Nanobody design against a response regulator transcription factor

The target was a response regulator transcription factor from the Terrabacteria group, possibly a single domain of it.

Target sequence: MKLAAVVADLMMYSRIEAVASAAGAGLVRVDTPAELPPPGELDLVLIDWSARHPDWAKAIRGWLGSNTSARVIMFGQHTDLVAHREARAAGLGPMVARSKLISDLARLID

Starting nanobody, numbered sequentially along the chain: QVQLQESGGGLVQPGGSLRLSCAASGTIDEIFRMGWYRQAPGKERELVASITYSGLTNYAESVEGRFTISRDNVKNTLYLQMNSLKPEDTAMYYCRDMTWNSWGQGTQVTVSS

Predicted starting complex, target first:
């Protein structure tokens, strides 16, 4: 299992890293989606959508443009209605709550 | 987490068509990406087609132009329309929730003269 986290918040990264390490999964951290390794090298990408820039949607769609099995999960604050709306409008689908991501992460890596 | 159940497989002659369905036990509106995979005997499971919440699709090169993936968020169902079937399309076909990693049990497609 090879993971990438697009996350700048060190506390959030630390929580992701702890779960990935316990599961024996490889993890790389990048600052932006443009820095992601090729889709064929990853199984799961976790994206902190709360840190988004205007060019992130295009970069994520471009990264998904291949026929890849890699999964993408975007997360943020569940009360951030603007973030939810922007993710859907960009064609990226729903954003999940940070607490839900963390509670489910071990199962998602499985 | 939704439960997934495939149907619509069967035996078909080369050049024939089948439509696979994948019924979900709950809403799929919150599932970013869904896909159809297939596994032939002695081979690894491969992604055949995927579709995002907004309807963006991707296909394996071997099926592009012949297969069409679609999703109906009202009926909570994923579909795979398979046209111009070839013997090499023979496999067990699986529906997957690519966000929460749920799999269906599979439906057999056999293309044989």
């Amino acid at each position: 299992m090879k993971l990438a986290a697009v996350v700048a918040d060190l506390m959030m990264y630390s929580r992701i890293e702890a779960v990935a390490s316990a599961a024996g999964a490889g993890l790389v951290r990048v600052d932006t989606p443009a820095e992601l390794p090729p889709p064929g090298e990853l199984d799961l990408v976790l994206i902190d959508w709360s840190a988004r820039h205007p060019d992130w949607a295009k970069a994520i769609r471009g990264w998904l443009g291949s026929n890849t099995s890699a999964r993408v999960i975007m997360f943020g604050q569940h009360t951030d209605l603007v973030a939810h709306r922007e993710a859907r409008a960009a064609g990226l689908g729903p954003m999940v709550a940070r607490s839900k991501l963390i509670s489910d992460l071990a199962r998602l890596i499985d | 987490q939704v439960q997934l159940q495939e149907s619509g497989g069967g035996l078909v002659q080369p050049g024939g068509s089948l439509r696979l369905s994948c019924a979900a036990s709950g809403t799929i509106d919150e599932i970013f990406r869904m896909g159809w995979y297939r596994q032939a005997p002695g081979k690894e499971r491969e992604l055949v087609a995927s579709i995002t919440y907004s309807g963006l699709t991707n296909y394996a090169e071997s099926v592009e132009g012949r297969f069409t993936i679609s999703r109906d968020n009202v009926k909570n169902t994923l579909y795979l329309q398979m046209n111009s079937l070839k013997p090499e399309d023979t496999a067990m076909y699986y529906c997957r929730d690519m966000t929460w990693n749920s799999w269906g049990q599979g439906t057999q497609v056999t293309v044989s003269s």

All structures and binding outcomes here are computed predictions, with no affinity measurements behind them.

The first mutant, with leucine in place of the nanobody's Trp100, was predicted to diminish binding. In CDR3, the indole had rested against the target's Val96, Lys100 and Leu108. The mutant could not be placed reliably, and the smaller leucine may have covered too little of that largely nonpolar patch.

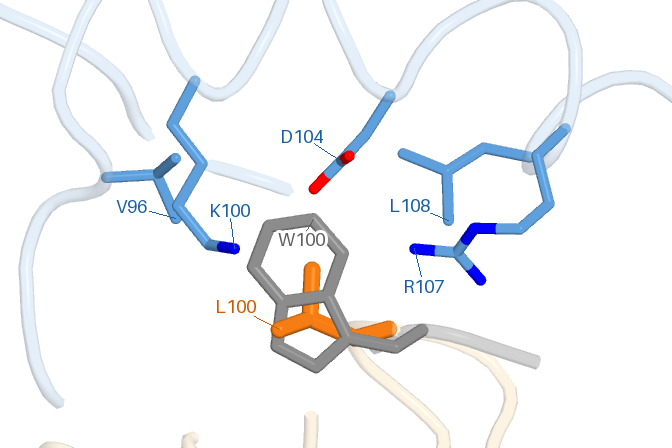
Trp100 to leucine near the target's Val96, Lys100 and Leu108, with the old side chain gray, the new one orange and target residues blue. Each close-up shows one of several predicted models, with close polar atoms joined by dashes; a bond that most other predictions lack is treated as absent in the text.

Leucine in place of Phe32 in CDR1 was predicted to be neutral. It kept the ring's contacts with the target's Val72 and Leu92 but not those with Leu64 and Gly93. Framework hydrogen bonds to the target's Ser69 and Asn67 also disappeared, while the binder's Glu30 reached Pro94. The baseline, meaning the best design so far, kept phenylalanine.

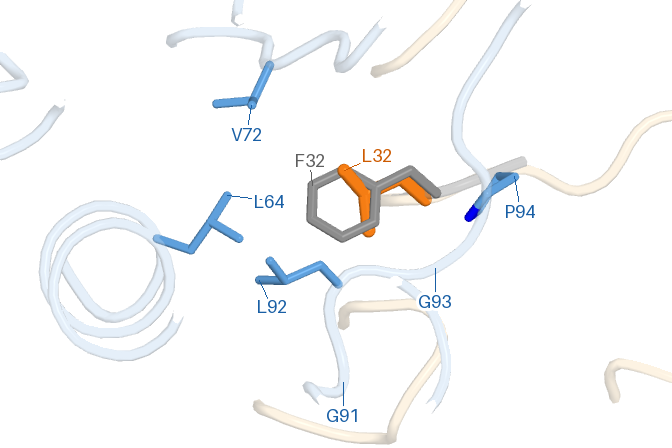
Phe32 to leucine near the target's Leu64, Val72, Leu92 and Gly93.

With leucine in place of Met98 in CDR3, the design ranked higher and became the baseline. Both side chains lay against the target's Ser69, but the binder's Trp100 now also reached Ile73. The less flexible leucine may have helped seat the loop.

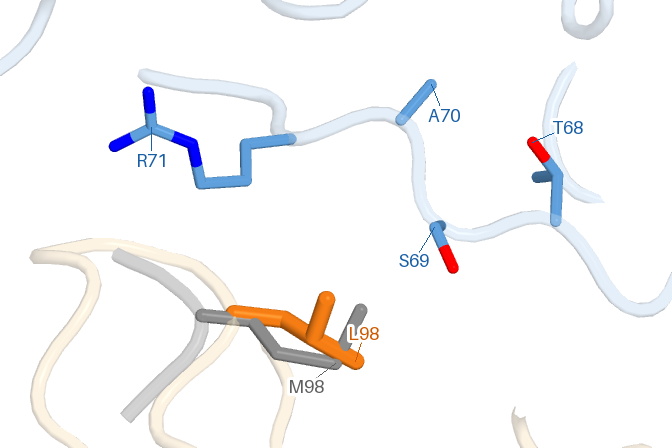
Met98 to leucine near the target's Ser69 and Arg71.

Aspartate in place of Thr52 in CDR2 was predicted to be deleterious. Threonine had only grazed the target's Gly91, and the mutant's binding mode was uncertain. A carboxylate may have been costly to desolvate there.

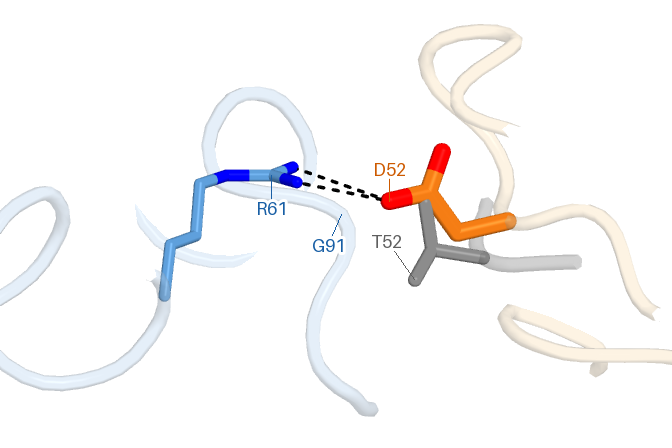
Thr52 to aspartate near the target's Arg61 and Gly91.

A mutant combining leucine in place of Phe32 with threonine in place of Tyr53 ranked lower. Leu32 touched the target's Leu64, Val72 and Leu92 but missed Gly93. In CDR2, Thr53 traded tyrosine's hydrogen bond to Arg88 for one to the Gly93 backbone, and the framework's bond to Asn67 was lost. Leu32 alone had been neutral on an earlier baseline, which hints at threonine or the combination as the cause.

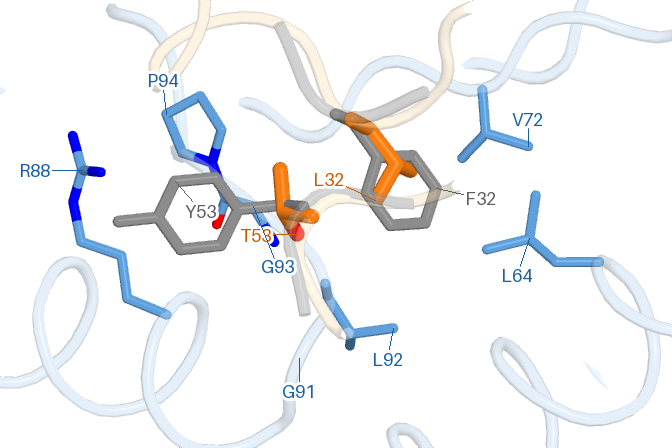
Phe32 to leucine and Tyr53 to threonine near the target's Leu64, Val72, Arg88, Leu92 and Gly93.

Tyrosine in place of Thr99 was predicted to diminish binding sharply. This CDR3 threonine had sat at the edge of contact with the target's Arg71-to-Ile73 strand and Leu108. No dependable complex emerged, perhaps because the ring did not fit that gap.

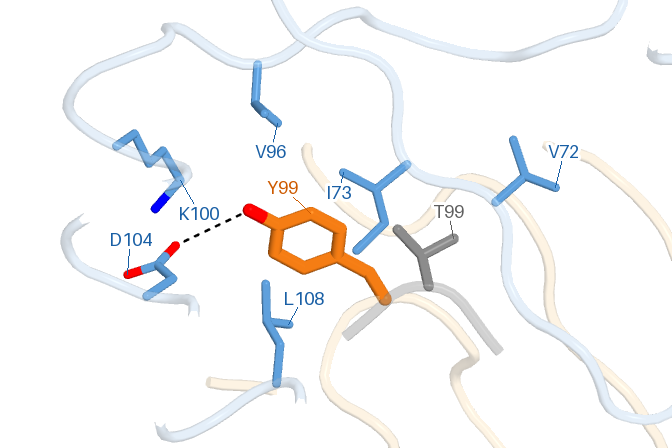
Thr99 to tyrosine near the target's Val72, Ile73 and Leu108.

Glycine in place of Leu98 also ranked far lower. It removed the side chain that met the target's Ser69, and the docking became uncertain. Lost packing and a looser CDR3 were both plausible causes.

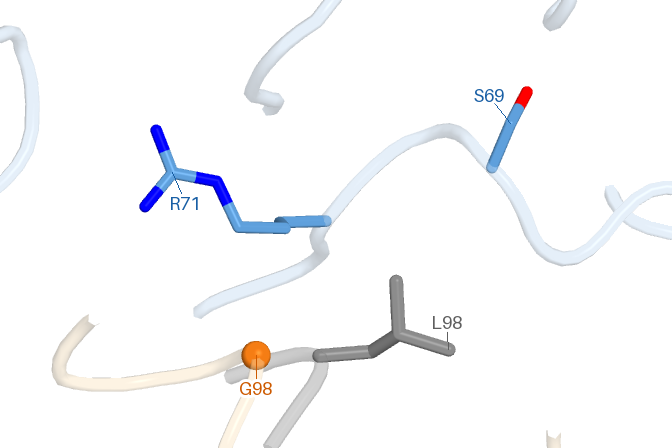
Leu98 to glycine near the target's Ser69 and Arg71.

For glutamate in place of Asp29 in CDR1, the prediction was neutral. A backbone hydrogen bond to the target's Arg88 gave way to marginal contact with Arg88 and Pro94, suggesting that the bond mattered little. The baseline kept aspartate.

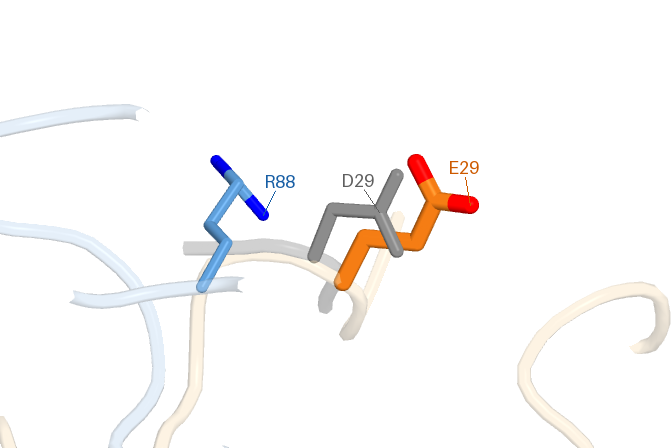
Asp29 to glutamate near the target's Arg88.

Tyrosine in place of Asn101 was predicted to be strongly deleterious. The CDR3 asparagine had lain against the target's Arg71, whereas the mutant found no convincing placement. As at position 99, a ring may have crowded the target's strand.

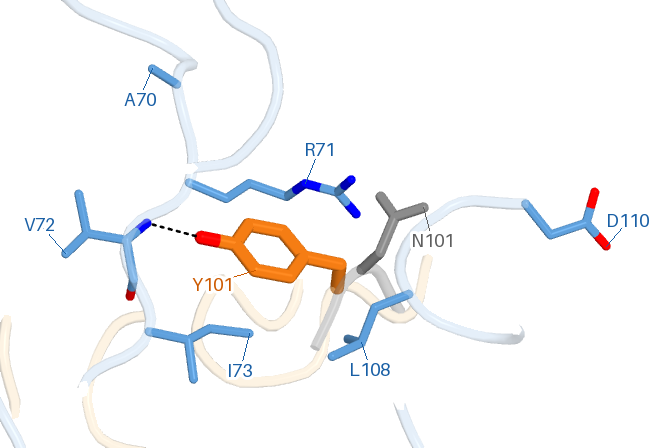
Asn101 to tyrosine near the target's Arg71, Ile73 and Leu108.

Asparagine in place of Tyr59 in CDR2 left the ranking about level and was not retained. Either residue only brushed the target's Asn67, and the loss of a contact between the binder's Asn58 and the target's Ser66 had no evident cost.

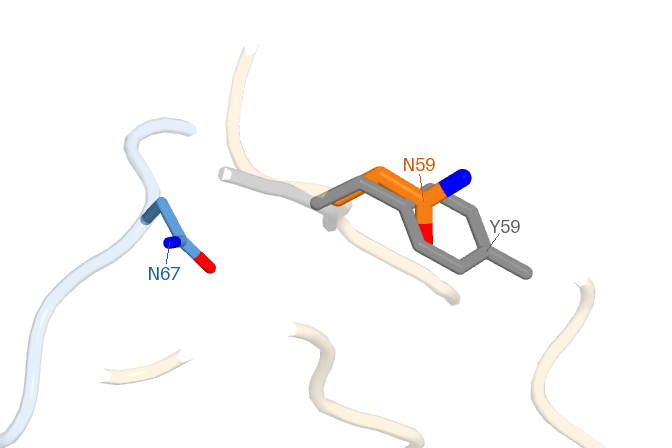
Tyr59 to asparagine near the target's Asn67.

Asparagine in place of Tyr53 was predicted to boost binding and entered the baseline. Tyrosine had hydrogen-bonded to the target's Arg88 and leaned on Gly93, while asparagine merely skimmed Gly91, Gly93 and Pro94. The binder's Glu30 gained contact with Pro94. These changes did not readily explain the gain, but they suggested the Arg88 bond was dispensable.

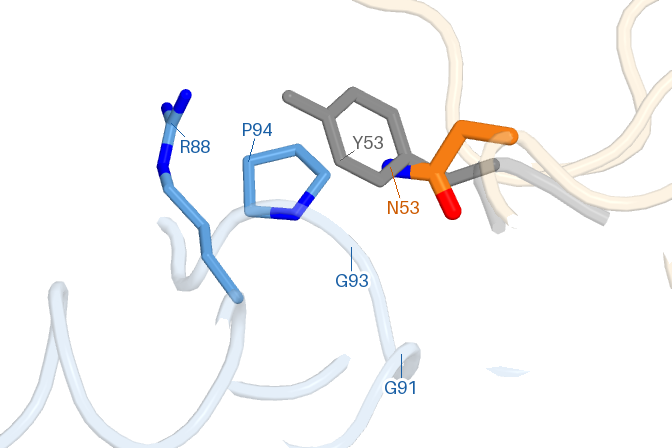
Tyr53 to asparagine near the target's Arg88, Gly91, Gly93 and Pro94.

Next door, glycine in place of Ser54 was predicted to be beneficial and was carried forward. Serine's hydrogen bond to the target's Gly91 backbone vanished, leaving only faint contact, while the binder's Asn58 gained contact with Gly65. Glycine's backbone freedom may have let CDR2 settle more comfortably.

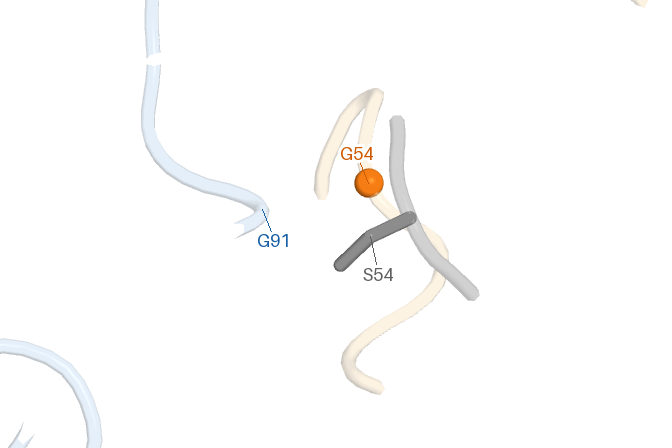
Ser54 to glycine near the target's Gly91.

Lysine in place of Ser50 ranked far lower. The small CDR2 serine had scarcely reached the target's Asn67, and the mutant could not be docked with confidence. A long, charged side chain probably lacked room beside that loop.

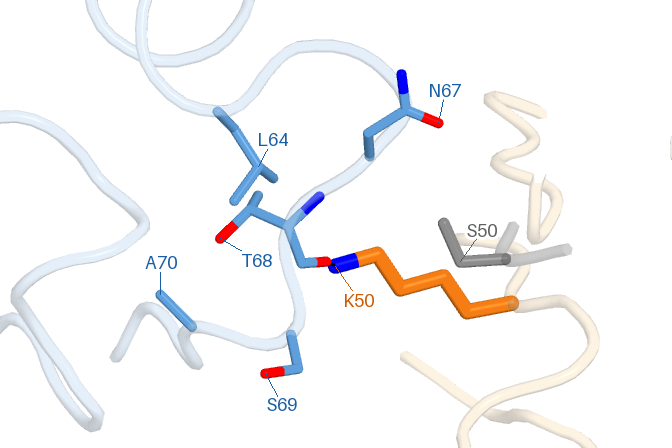
Ser50 to lysine near the target's Leu64 and Asn67-to-Ala70 loop.

With tryptophan in place of Phe32, binding was predicted to diminish. The indole kept the target's Leu64, Leu92 and Gly93, added Ile60, Val72 and Gly91, and hydrogen-bonded to the Gly91 backbone. However, the binder's Asp29 lost a salt bridge to Lys100, and its Glu30 left Pro94. The larger ring may have gained its contacts by displacing the rest of CDR1.

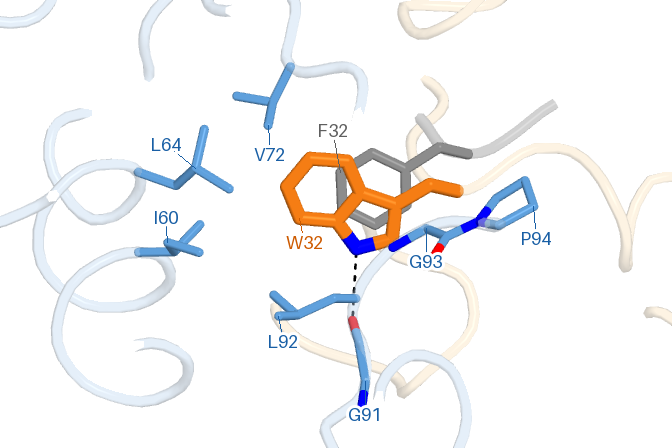
Phe32 to tryptophan near the target's Ile60, Leu64, Val72, Gly91 and Leu92.

Tyrosine in place of both Phe32 and Asn53 was predicted to be strongly deleterious. Tyr32 kept the target's Gly93 but lost Leu64 and Leu92, and the binder's Asn58 lost its bond to the Leu64 backbone. Tyr53 regained the Arg88 hydrogen bond and met Gly93 and Pro94. A hydroxyl may have suited the nonpolar site at position 32 poorly, but the mutant also undid an earlier gain at 53, so the causes could not be separated.

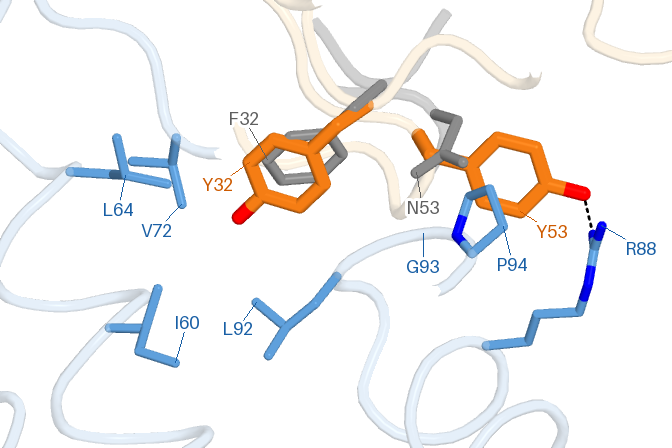
Phe32 and Asn53 to tyrosine near the target's Leu64, Arg88, Leu92 and Gly93.

Tyrosine in place of Arg96 in CDR3 ranked far lower. The arginine had sat close to the target's Arg71, an apparently repulsive pairing, yet the mutant had no trustworthy binding mode. The contacts did not explain this, though arginine may have supported the loop's shape.

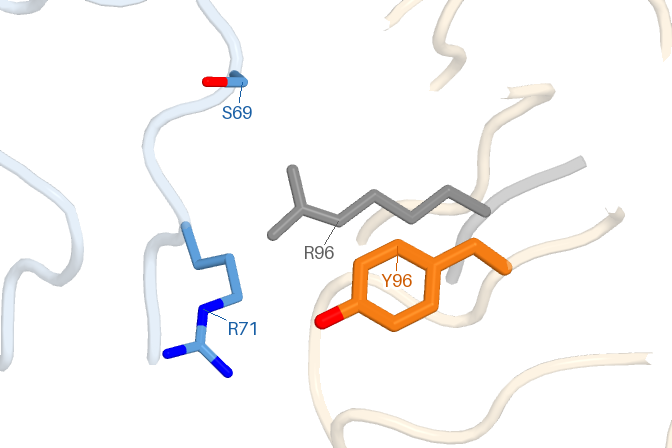
Arg96 to tyrosine near the target's Ser69 and Arg71.

Glycine in place of both Asp29 and Arg96 was predicted to diminish binding greatly. The replacements removed the side chain bridging to the target's Lys100 and the like charge beside Arg71, and no reliable complex resulted. Neither was isolated, although the outcome fitted a structural role for Arg96.

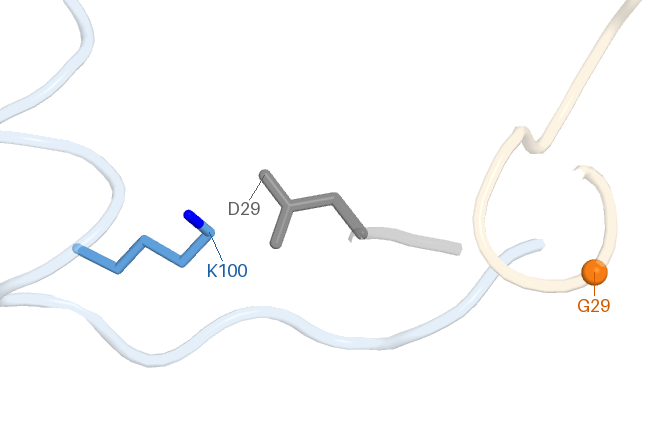
Asp29 to glycine near the target's Lys100, with the mutant laid onto the earlier design's pose.

Isoleucine in place of Asn53, together with aspartate in place of Tyr59, was predicted to boost binding, and both joined the baseline. Ile53 turned loose proximity into a nonpolar contact with the target's Leu92, while Asp59, like tyrosine, hardly reached Asn67. The binder's Phe32 regained Val72, and its Gly54 formed a backbone-to-backbone hydrogen bond with Gly91. Meanwhile Asp29 and Glu30 lost their salt bridges to the target's Lys100 and Arg88, and Glu30 left Pro94. Closer packing may have outweighed those losses, but neither replacement could be credited alone.

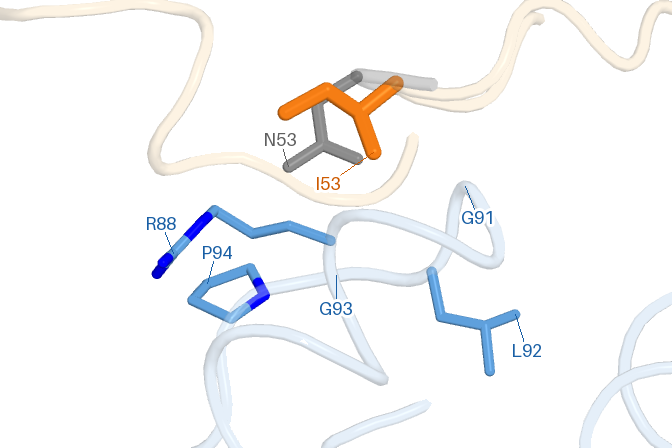
Asn53 to isoleucine near the target's Gly91, Leu92, Gly93 and Pro94.

Isoleucine in place of Leu56 in CDR2 ranked far lower. Leucine had spanned the target's helical Arg61 and Leu64, whereas isoleucine reached only Arg61. The binder's Phe32 lost Val72, Ile53 lost Leu92, and Leu47 lost its bond to Asn67. Branching nearer the backbone may have unsettled the whole nonpolar cluster.

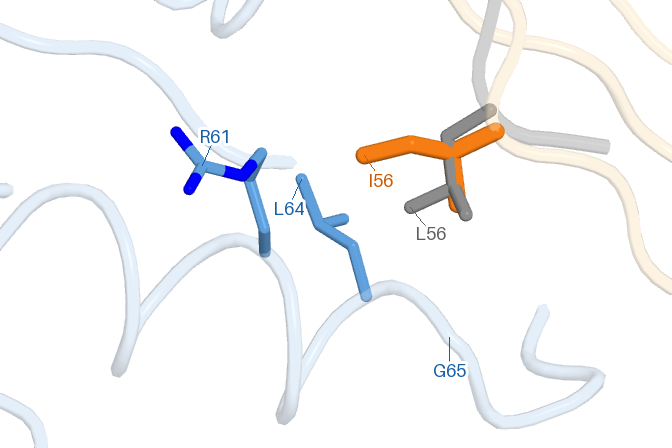
Leu56 to isoleucine near the target's Arg61, Leu64 and Gly65.

The best design carried Ile53, Gly54, Asp59 and Leu98. It ranked far higher than the start, and its interface was predicted with confidence.

Final sequence: QVQLQESGGGLVQPGGSLRLSCAASGTIDEIFRMGWYRQAPGKERELVASITIGGLTNDAESVEGRFTISRDNVKNTLYLQMNSLKPEDTAMYYCRDLTWNSWGQGTQVTVSS

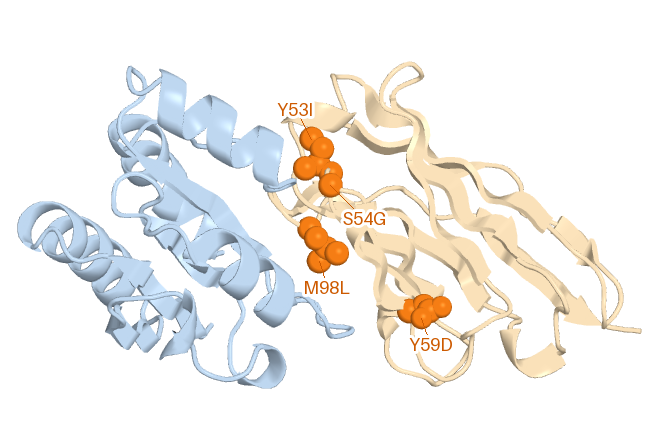
The final complex, with the target pale blue, the binder pale orange and side chains that differ from the start as orange spheres.

The predictions favored nonpolar coverage of the target's Leu64, Val72 and Leu92 by the binder's Phe32, Leu56 and Ile53, although isoleucine's own contribution was not isolated. Position 32 tolerated leucine, but nothing tried there surpassed phenylalanine, and position 54 did better with glycine, beside the target's Gly91. In CDR3, they favored Trp100 against the target's Ile73, Val96 and Leu108, and Leu98 against Ser69. The binder's Arg33, Tyr37, Leu47 and Asn58 supplied hydrogen bonds along the target's Leu64-to-Ala70 stretch, though none was varied.

The predictions disfavored aromatic bulk at binder positions 99 and 101, lysine at 50, aspartate at 52, isoleucine at 56, glycine at 98 and leucine at 100. They also argued for keeping Arg96 despite the neighboring like charge. Overall, a well-fitted nonpolar surface appeared to matter more than the CDR1 salt bridges, which the best design did without.